The starting design was a 70-residue minibinder with three helices, modelled against a GP-PDE domain-containing protein from the Terrabacteria group.

Target sequence: MGTVLLSMFVSLDGFVNDPQGKVGALYPDPAVLMETAFMQDSIRDTGAVVMGRRAFDMGKPDDYVGQYEYQVPIFVLTHHPPAVAPKQDEHLTFTFVTGGIEDAVARAQAAAGDREVLVIGGANTAQQALEAGVIDEVEIGVAPLLLGSGTPLFGPLRHPVRLERLRATDIGDATLLRYRVIR

Starting design: LTEEEIRRMFRKFMKKHPGFGLHLFLRNIPHNDSDDGKGEDGEKENKRIEAAFEEFQEEMFEKFKKRLLQ

Structure prediction before any mutation:
């Protein structure tokens, strides 16, 4: 089974967006970012995506096929599947999972085979996945920015979570950190 | 370089990466709510989402432009 990866960009003071919900300040120049091995390897090595319902809604149901960077099975964590099925094809499919984050990740791993499962969809999906113990690795792009407020990447944890650093690299003016979660 | 030349370069970049930025936009969005988009607020929400994504893409263009003009 492939690695379950949580991957997000964050300000140096720990926020994944600003108080208006904007995320653009957190990313390097797009030409720099897309030329990195980081993005190219992520697209190549990801076999499935897990996201929250709000992330799915923000992308609009017909904007994924042929346009989303990851043309792979997508698993959407939701209590209520949408009434109208989104556009799908032989590569990008949607599964709406009502059984919770552990079920979503297990089904995504089955679809991904040996390739990675990428968990996105904001801080709450990240928090749920981390608390459920289904995240194998955490990848954080640290922008050279202090936001001062916004949505923190991690909320309160019941216990500290220990990490082993796998690597630290540059992506433009940001720092990319990758950690293994120690269970 | 004029802004129009820079926009031509950005469009060429976008053509090489269709749907550029959707993953980045979705990766970090404000999260969670227990509301699964119930009811017919959907059309109003869709227009808000379209505007937010277009604004995000314009922010990416401005970063692209700033690097080229340095």
């Amino acid at each position: 089974m492939g690695t379950v990866l949580l991957s997000m960009f964050v300000s140096l003071d720990g926020f994944v967006n600003d108080p208006q919900g904007k995320v653009g300040a957190l990313y390097p120049d797009p030409a720099v970012l897309m030329e990195t091995a980081f993005m190219q390897d992520s697209i190549r090595d990801t076999g499935a995506v897990v996201m929250g319902r709000r992330a799915f809604d923000m992308g609009k149901p017909d904007d994924y096929v042929g346009q989303y960077e990851y043309q792979v099975p997508i698993f959407v964590l939701t209590h209520h599947p949408p009434a109208v099925a989104p556009k799908q094809d032989e590569h990008l499919t949607f599964t709406f999972v009502t059984g919770g984050i552990e079920d979503a990740v297990a089904r995504a791993q089955a679809a991904a085979g040996d390739r990675e499962v990428l968990v996105i969809g904001g801080a709450n999906t990240a928090q749920q996945a981390l608390e459920a113990g289904v995240i194998d690795e955490v990848e954080i792009g640290v922008a050279p920015l202090l936001l001062g407020s916004g949505t923190p990447l991690f909320g309160p944890l019941r216990h500290p979570v220990r990490l082993e650093r796998l690597r630290a690299t540059d992506i433009g003016d940001a720092t990319l950190l990758r950690y293994r979660v120690i269970r | 370089l004029t802004e129009e030349e820079i926009r031509r370069m950005f469009r060429k970049f976008m053509k090489k990466h269709p749907g550029f930025g959707l993953h980045l936009f979705l990766r970090n969005i404000p999260h969670n709510d227990s509301d699964d988009g119930k009811g017919e607020d959907g059309e109003k929400e869709n227009k808000r989402i379209e505007a937010a994504f277009e604004e995000f893409q314009e922010e990416m263009f401005e970063k692209f432009k700033k690097r080229l003009l340095q």

All structures and effects on binding described here were computed, not measured.

Helix 2 lay at the centre of the interface, with H23 against target Y68 and Y70, and R27 and N28 hydrogen-bonded to the target backbone. Helices 1 and 3 covered parts of the target stretch from K22 to M34, while the long loop after helix 2 reached target R54, T78 and H79. This was the first working design. Each variant was made from the working design and compared with it, and only a predicted improvement was carried forward.

## Variant 1: positions 33 and 60

The variant with D to E at position 33 and M to K at position 60 was predicted to bind worse. Binder D33 had formed a salt bridge with target R54, and binder M60 had rested on target G24 and P30. A charge may suit that nonpolar patch poorly, but the variant could not be placed reliably, and either substitution could have been responsible.

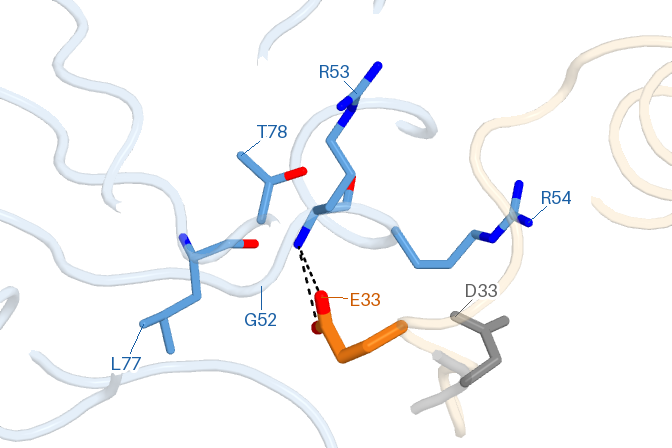
D to E at position 33, with the old side chain gray, the new one orange and target residues, including R53, R54 and T78, blue. Dashes in these pictures mark polar contacts in a single prediction; the text follows the consensus of the predictions, so the two can differ.

## Variant 2: positions 10 and 56

With F to V at position 10 and F to K at position 56, the binder became a far looser predicted partner, with no dependable binding geometry. Binder F10 had only grazed the target, whereas F56 had lain against target V23, G24 and Y27. Putting a charge in that hydrophobic contact was the likelier cause.

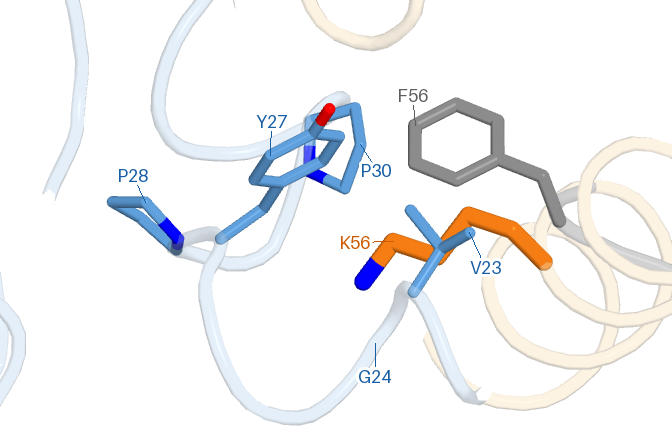
F to K at position 56, near target V23, G24 and Y27.

## Variant 3: positions 20 and 64

After F to K at position 20 and F to N at position 64, predicted affinity was lower. The phenylalanines had together covered target P30, A31 and M34. Polar replacements presumably matched this nonpolar surface less well, although the variant's own placement was uncertain.

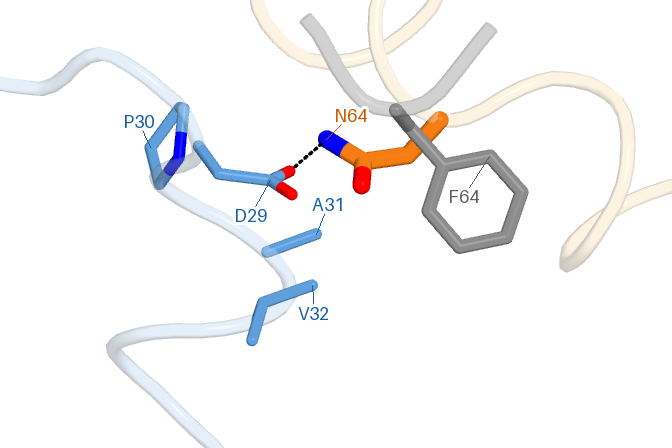
F to N at position 64, near target D29 to V32.

## Variant 4: positions 19 and 27

For G to L at position 19 with R to N at position 27, modelled binding improved. The binder shifted, and where glycine had made little contact, L19 settled against target G59, D63, Y64 and Y68. Binder N27 gave up the arginine's contacts with target S7, M8 and G122 and hydrogen-bonded to the backbone of target G121. The added leucine packing was a plausible, though unisolated, source of the gain. This variant became the working design.

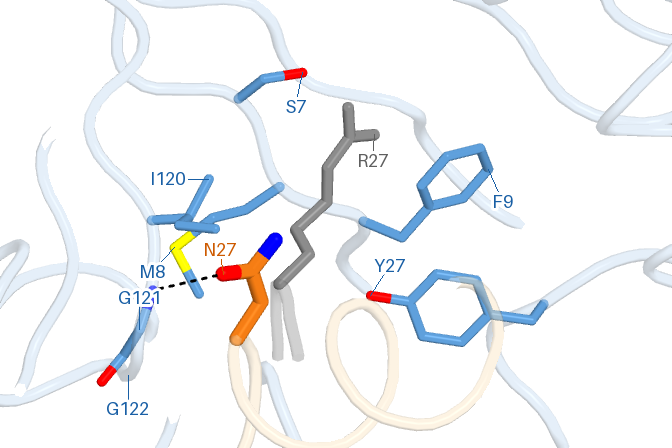
R to N at position 27, near target S7, M8, G121 and G122.

## Variant 5: position 29

The variant with I to V at position 29 was predicted to engage the target about as strongly as the working design did. Both side chains touched target V23, so isoleucine's extra carbon appeared dispensable here.

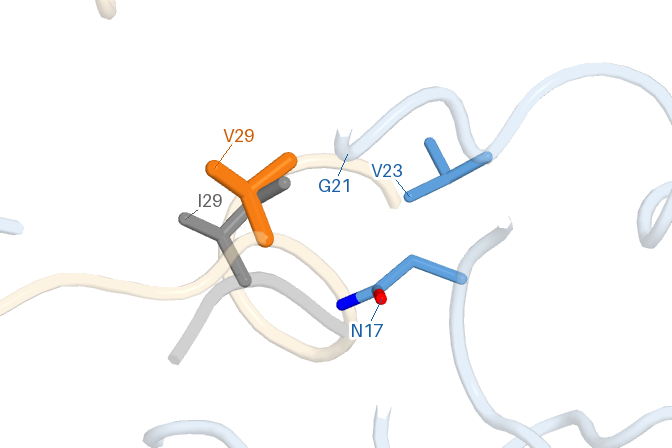
I to V at position 29, near target N17, G21 and V23.

## Variant 6: position 10

The variant with F to I at position 10 was computed to bind worse. Binder F10 had merely brushed target P30, and the isoleucine made no lasting contact. However, binder F13 also lost target P30 and A31, and binder H17 lost target M34. The ring may therefore have helped position other interface residues.

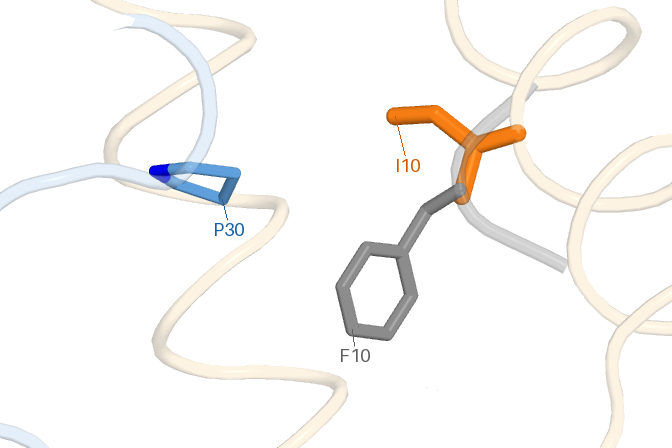
F to I at position 10, near target P30.

## Variant 7: positions 19 and 59

Introducing L to E at position 19 and E to N at position 59 gave a looser predicted partner. Binder E19 left the leucine's site by target Y64 and Y68 and touched target Q67 instead. Binder N59 stayed on target G24, its hydrogen bond moving to the backbone of target A25. Lost hydrophobic packing at position 19 seemed the greater cost.

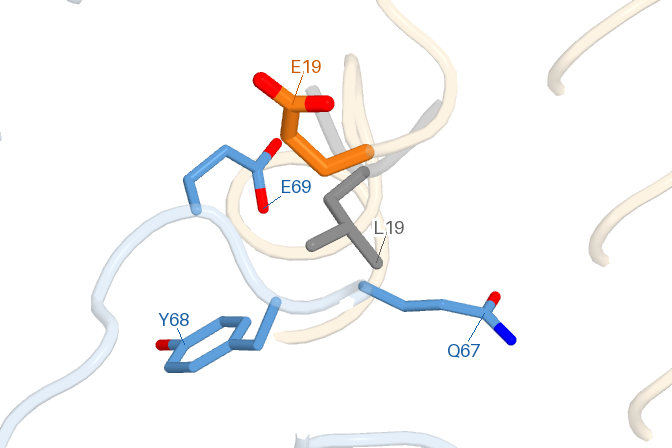
L to E at position 19, near target Q67, Y68 and E69, with the old binder laid onto the new pose.

## Variant 8: position 55

After E to A at position 55, predicted affinity was about the same. The salt bridge to target K22 disappeared and nothing replaced it. Such pairs often contribute little when water can solvate the separated charges, which may have applied here.

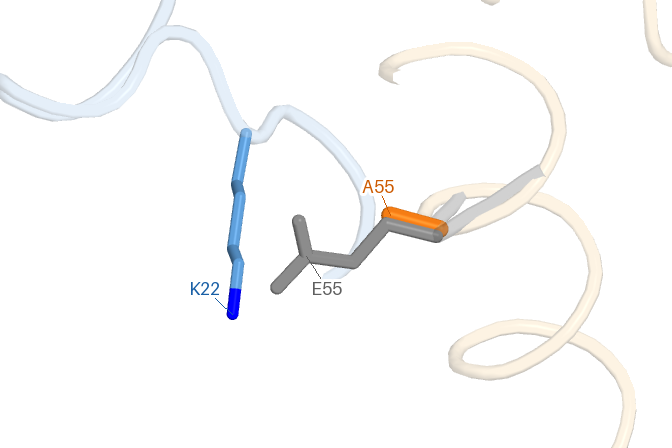
E to A at position 55, near target K22.

## Variant 9: positions 27 and 49

For N to R at position 27 with I to A at position 49, computed binding improved. The restored arginine hydrogen-bonded to target S7 and Y70, lay against target M8 and I120, and regained the backbone bond to target G122. Binder A49 kept little of the isoleucine's contact with target R54 and M58. Arginine's reach therefore offered the readier explanation, though alanine may have contributed. Both substitutions entered the working design.

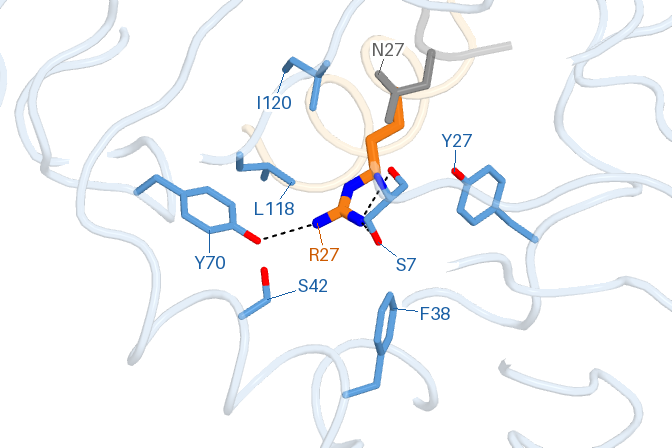
N to R at position 27, near target S7, Y70 and I120.

## Variant 10: positions 25 and 67

The variant with F to N at position 25 and R to W at position 67 was predicted to engage the target far less strongly than the working design did. No trustworthy arrangement emerged. Binder F25 had spanned target V23 and M58, while binder R67 had touched target V32 and formed a salt bridge with target D29. Removing the phenyl ring, the charge or both could explain the drop.

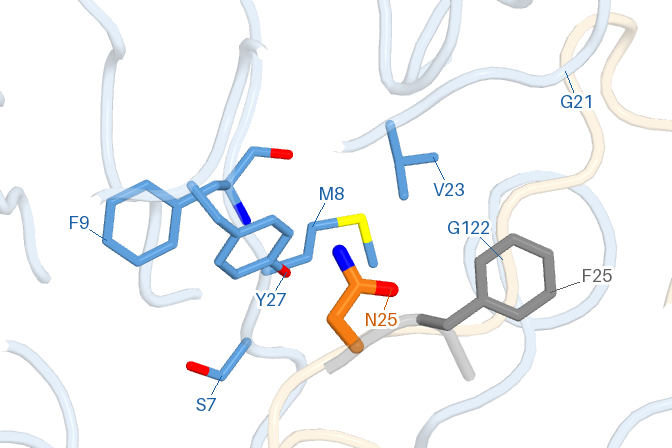
F to N at position 25, near target F9, V23 and Y27, with the variant laid onto the earlier design's pose.

## Variant 11: positions 23 and 50

The variant with H to L at position 23 and E to I at position 50 was predicted to bind far worse. Binder L23 lost the histidine's hydrogen bond and packing with target Y68, lying instead against target M39, E69 and Y70. Binder L19 also lost target Y64. Position 50 had little contact before or after, which pointed to position 23 without proving it.

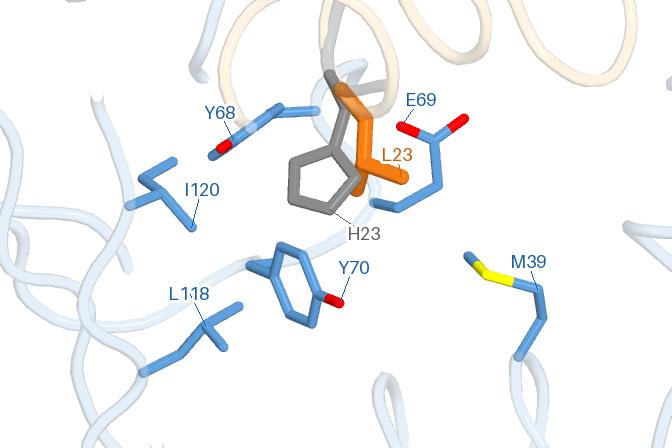
H to L at position 23, near target M39, Y68, E69 and Y70.

## Variant 12: position 31

With H to Q at position 31, the binder was predicted to be an essentially unchanged partner. The histidine had only skimmed target R54, whereas glutamine hydrogen-bonded to the backbone of target G121 and touched target N124. These added loop contacts brought no evident benefit.

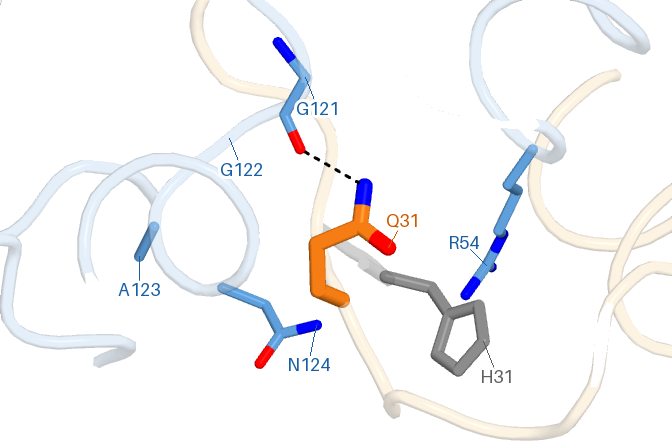
H to Q at position 31, near target R54, G121 and N124.

## Variant 13: position 21

After G to V at position 21, predicted affinity was higher. Glycine had made no steady contact, but valine rested on target P30. Binder H23 also exchanged target Y70 for target M51 and Y64, hydrogen-bonding to the latter. Valine probably added nonpolar contact and may have restrained helix 2. This variant became the working design.

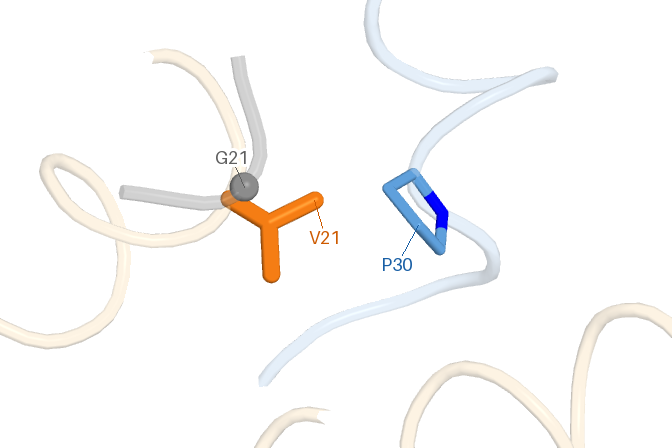
G to V at position 21, near target P30.

## Variant 14: position 23

For H to F at position 23, modelled binding stayed about level. Phenylalanine lost the hydrogen bonds to target Y64 and Y68 but still lay against both and against target M51, while adding target A55. Taken with the leucine variant, this suggested that a flat ring mattered more than hydrogen bonding.

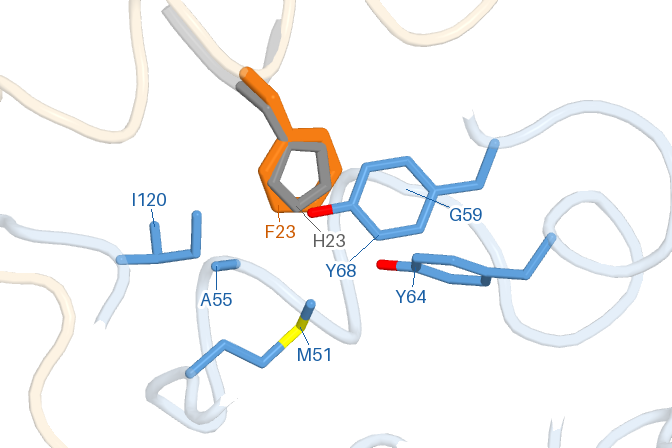
H to F at position 23, near target M51, A55, Y64 and Y68.

## Variant 15: positions 13 and 31

The variant with F to W at position 13 and H to T at position 31 was computed to engage the target about as strongly as the working design did. Binder W13 covered target P30 and A31 as phenylalanine had, and binder T31 made firmer contact with target R54. Both positions seemed to tolerate these exchanges.

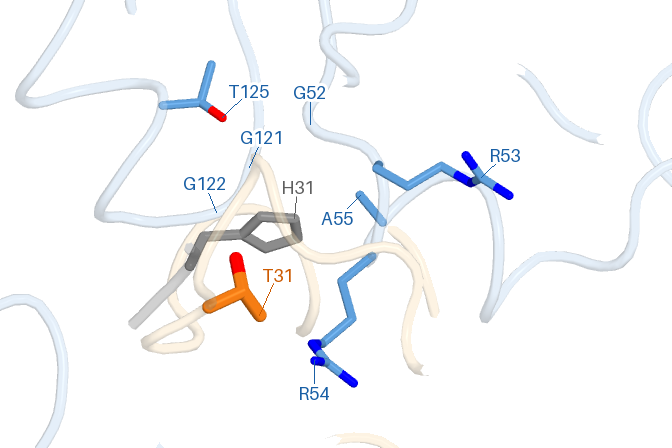
H to T at position 31, near target R54, G121 and G122.

## Variant 16: positions 36 and 45

The variant with D to R at position 36 and E to Q at position 45 was predicted to bind about equally well. Position 36 lost its hydrogen bonds to target T78, H79 and H80, and position 45 its salt bridge to target R54. Neighbouring binder D35 took over at target T78 and H79, perhaps compensating.

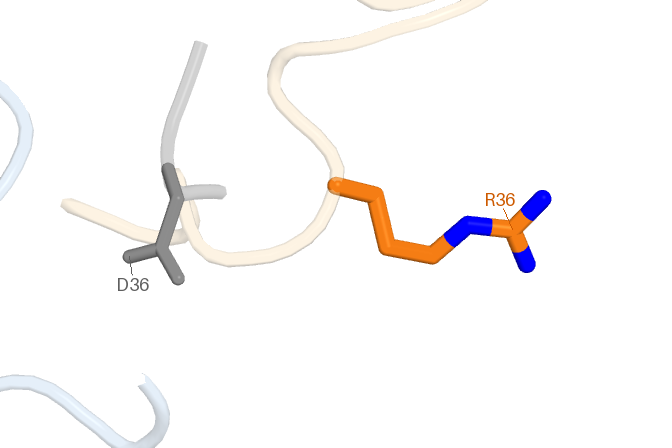
D to R at position 36, with the old binder laid onto the new pose and no target residue close enough to draw.

## Variant 17: positions 22 and 29

Introducing L to E at position 22 and I to V at position 29 gave a looser predicted partner. Binder E22 remained on target M58, placing a charge against a nonpolar side chain. Binder V29 lost the isoleucine's contact with target R54 and its backbone bond to target A123. Valine had been tolerated earlier, but with different contacts, so glutamate could not be assigned all the blame.

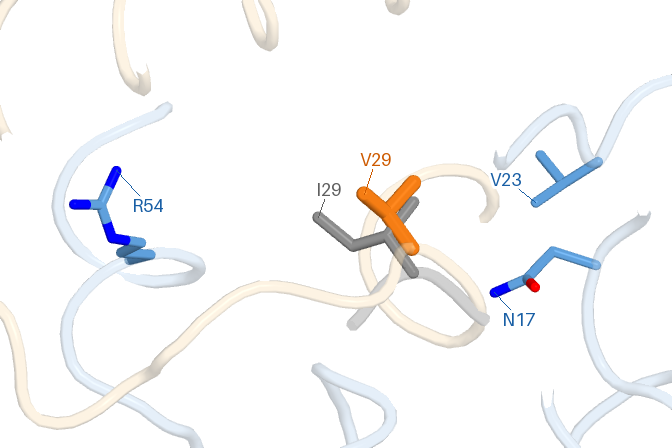
I to V at position 29, near target N17, V23 and R54.

## Variant 18: positions 36 and 63

After D to W at position 36 and K to Y at position 63, predicted affinity was lower. Binder W36 lost the hydrogen bonds to target T78, H79 and H80, this time without a neighbour taking over. Binder Y63 kept a hydrogen bond to the backbone of target Y27 but lost the bond to target G24 and the positive charge beside target D29. The salt bridge from binder E45 to target R54 also broke. Any of these losses may have mattered.

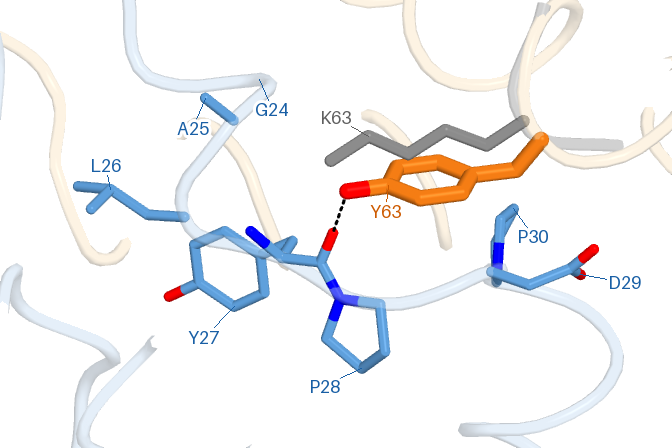
K to Y at position 63, near target G24, Y27, P28 and D29.

## The resulting design

The best design was variant 13, predicted to bind far better than the start and modelled with a confident interface. It carried G to L at position 19, G to V at position 21 and I to A at position 49, with the original arginine back at position 27.

Final sequence: LTEEEIRRMFRKFMKKHPLFVLHLFLRNIPHNDSDDGKGEDGEKENKRAEAAFEEFQEEMFEKFKKRLLQ

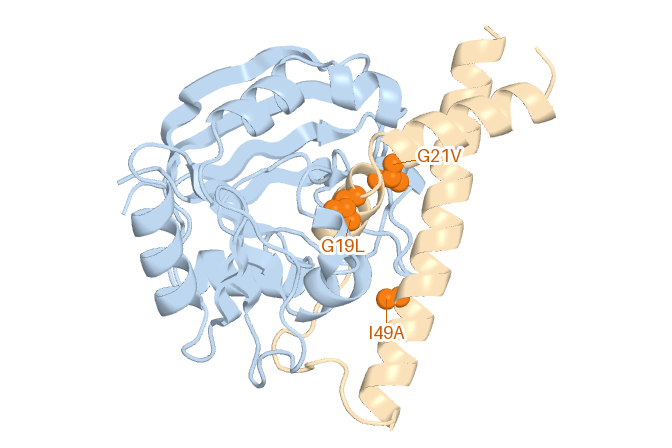
The final complex, with the target pale blue, the binder pale orange and side chains that differ from the start as orange spheres.

## What this target wants from a binder

The predictions favored a helix 2 with nonpolar side chains in place of glycine: leucine at position 19 against target Y64 and Y68, and valine at position 21 against target P30. Only the valine's benefit was isolated. They also favored a ring, histidine or phenylalanine, at position 23, and probably arginine at position 27 to reach target S7, beside the hydrogen bonds of binder N28.

Around this centre, the favored designs kept aromatic residues at binder positions 13, 20, 56 and 64 over the target surface from V23 to M34, along with phenylalanines at positions 10 and 25, methionine at 60, and positive charges at 63 and 67 near target D29. Binder positions 31 and 55 appeared forgiving. The predictions argued against removing the ring at position 10 and, although this evidence came from paired substitutions, against charged or polar replacements at the hydrophobic positions 19, 20, 22, 25, 56, 60 and 64.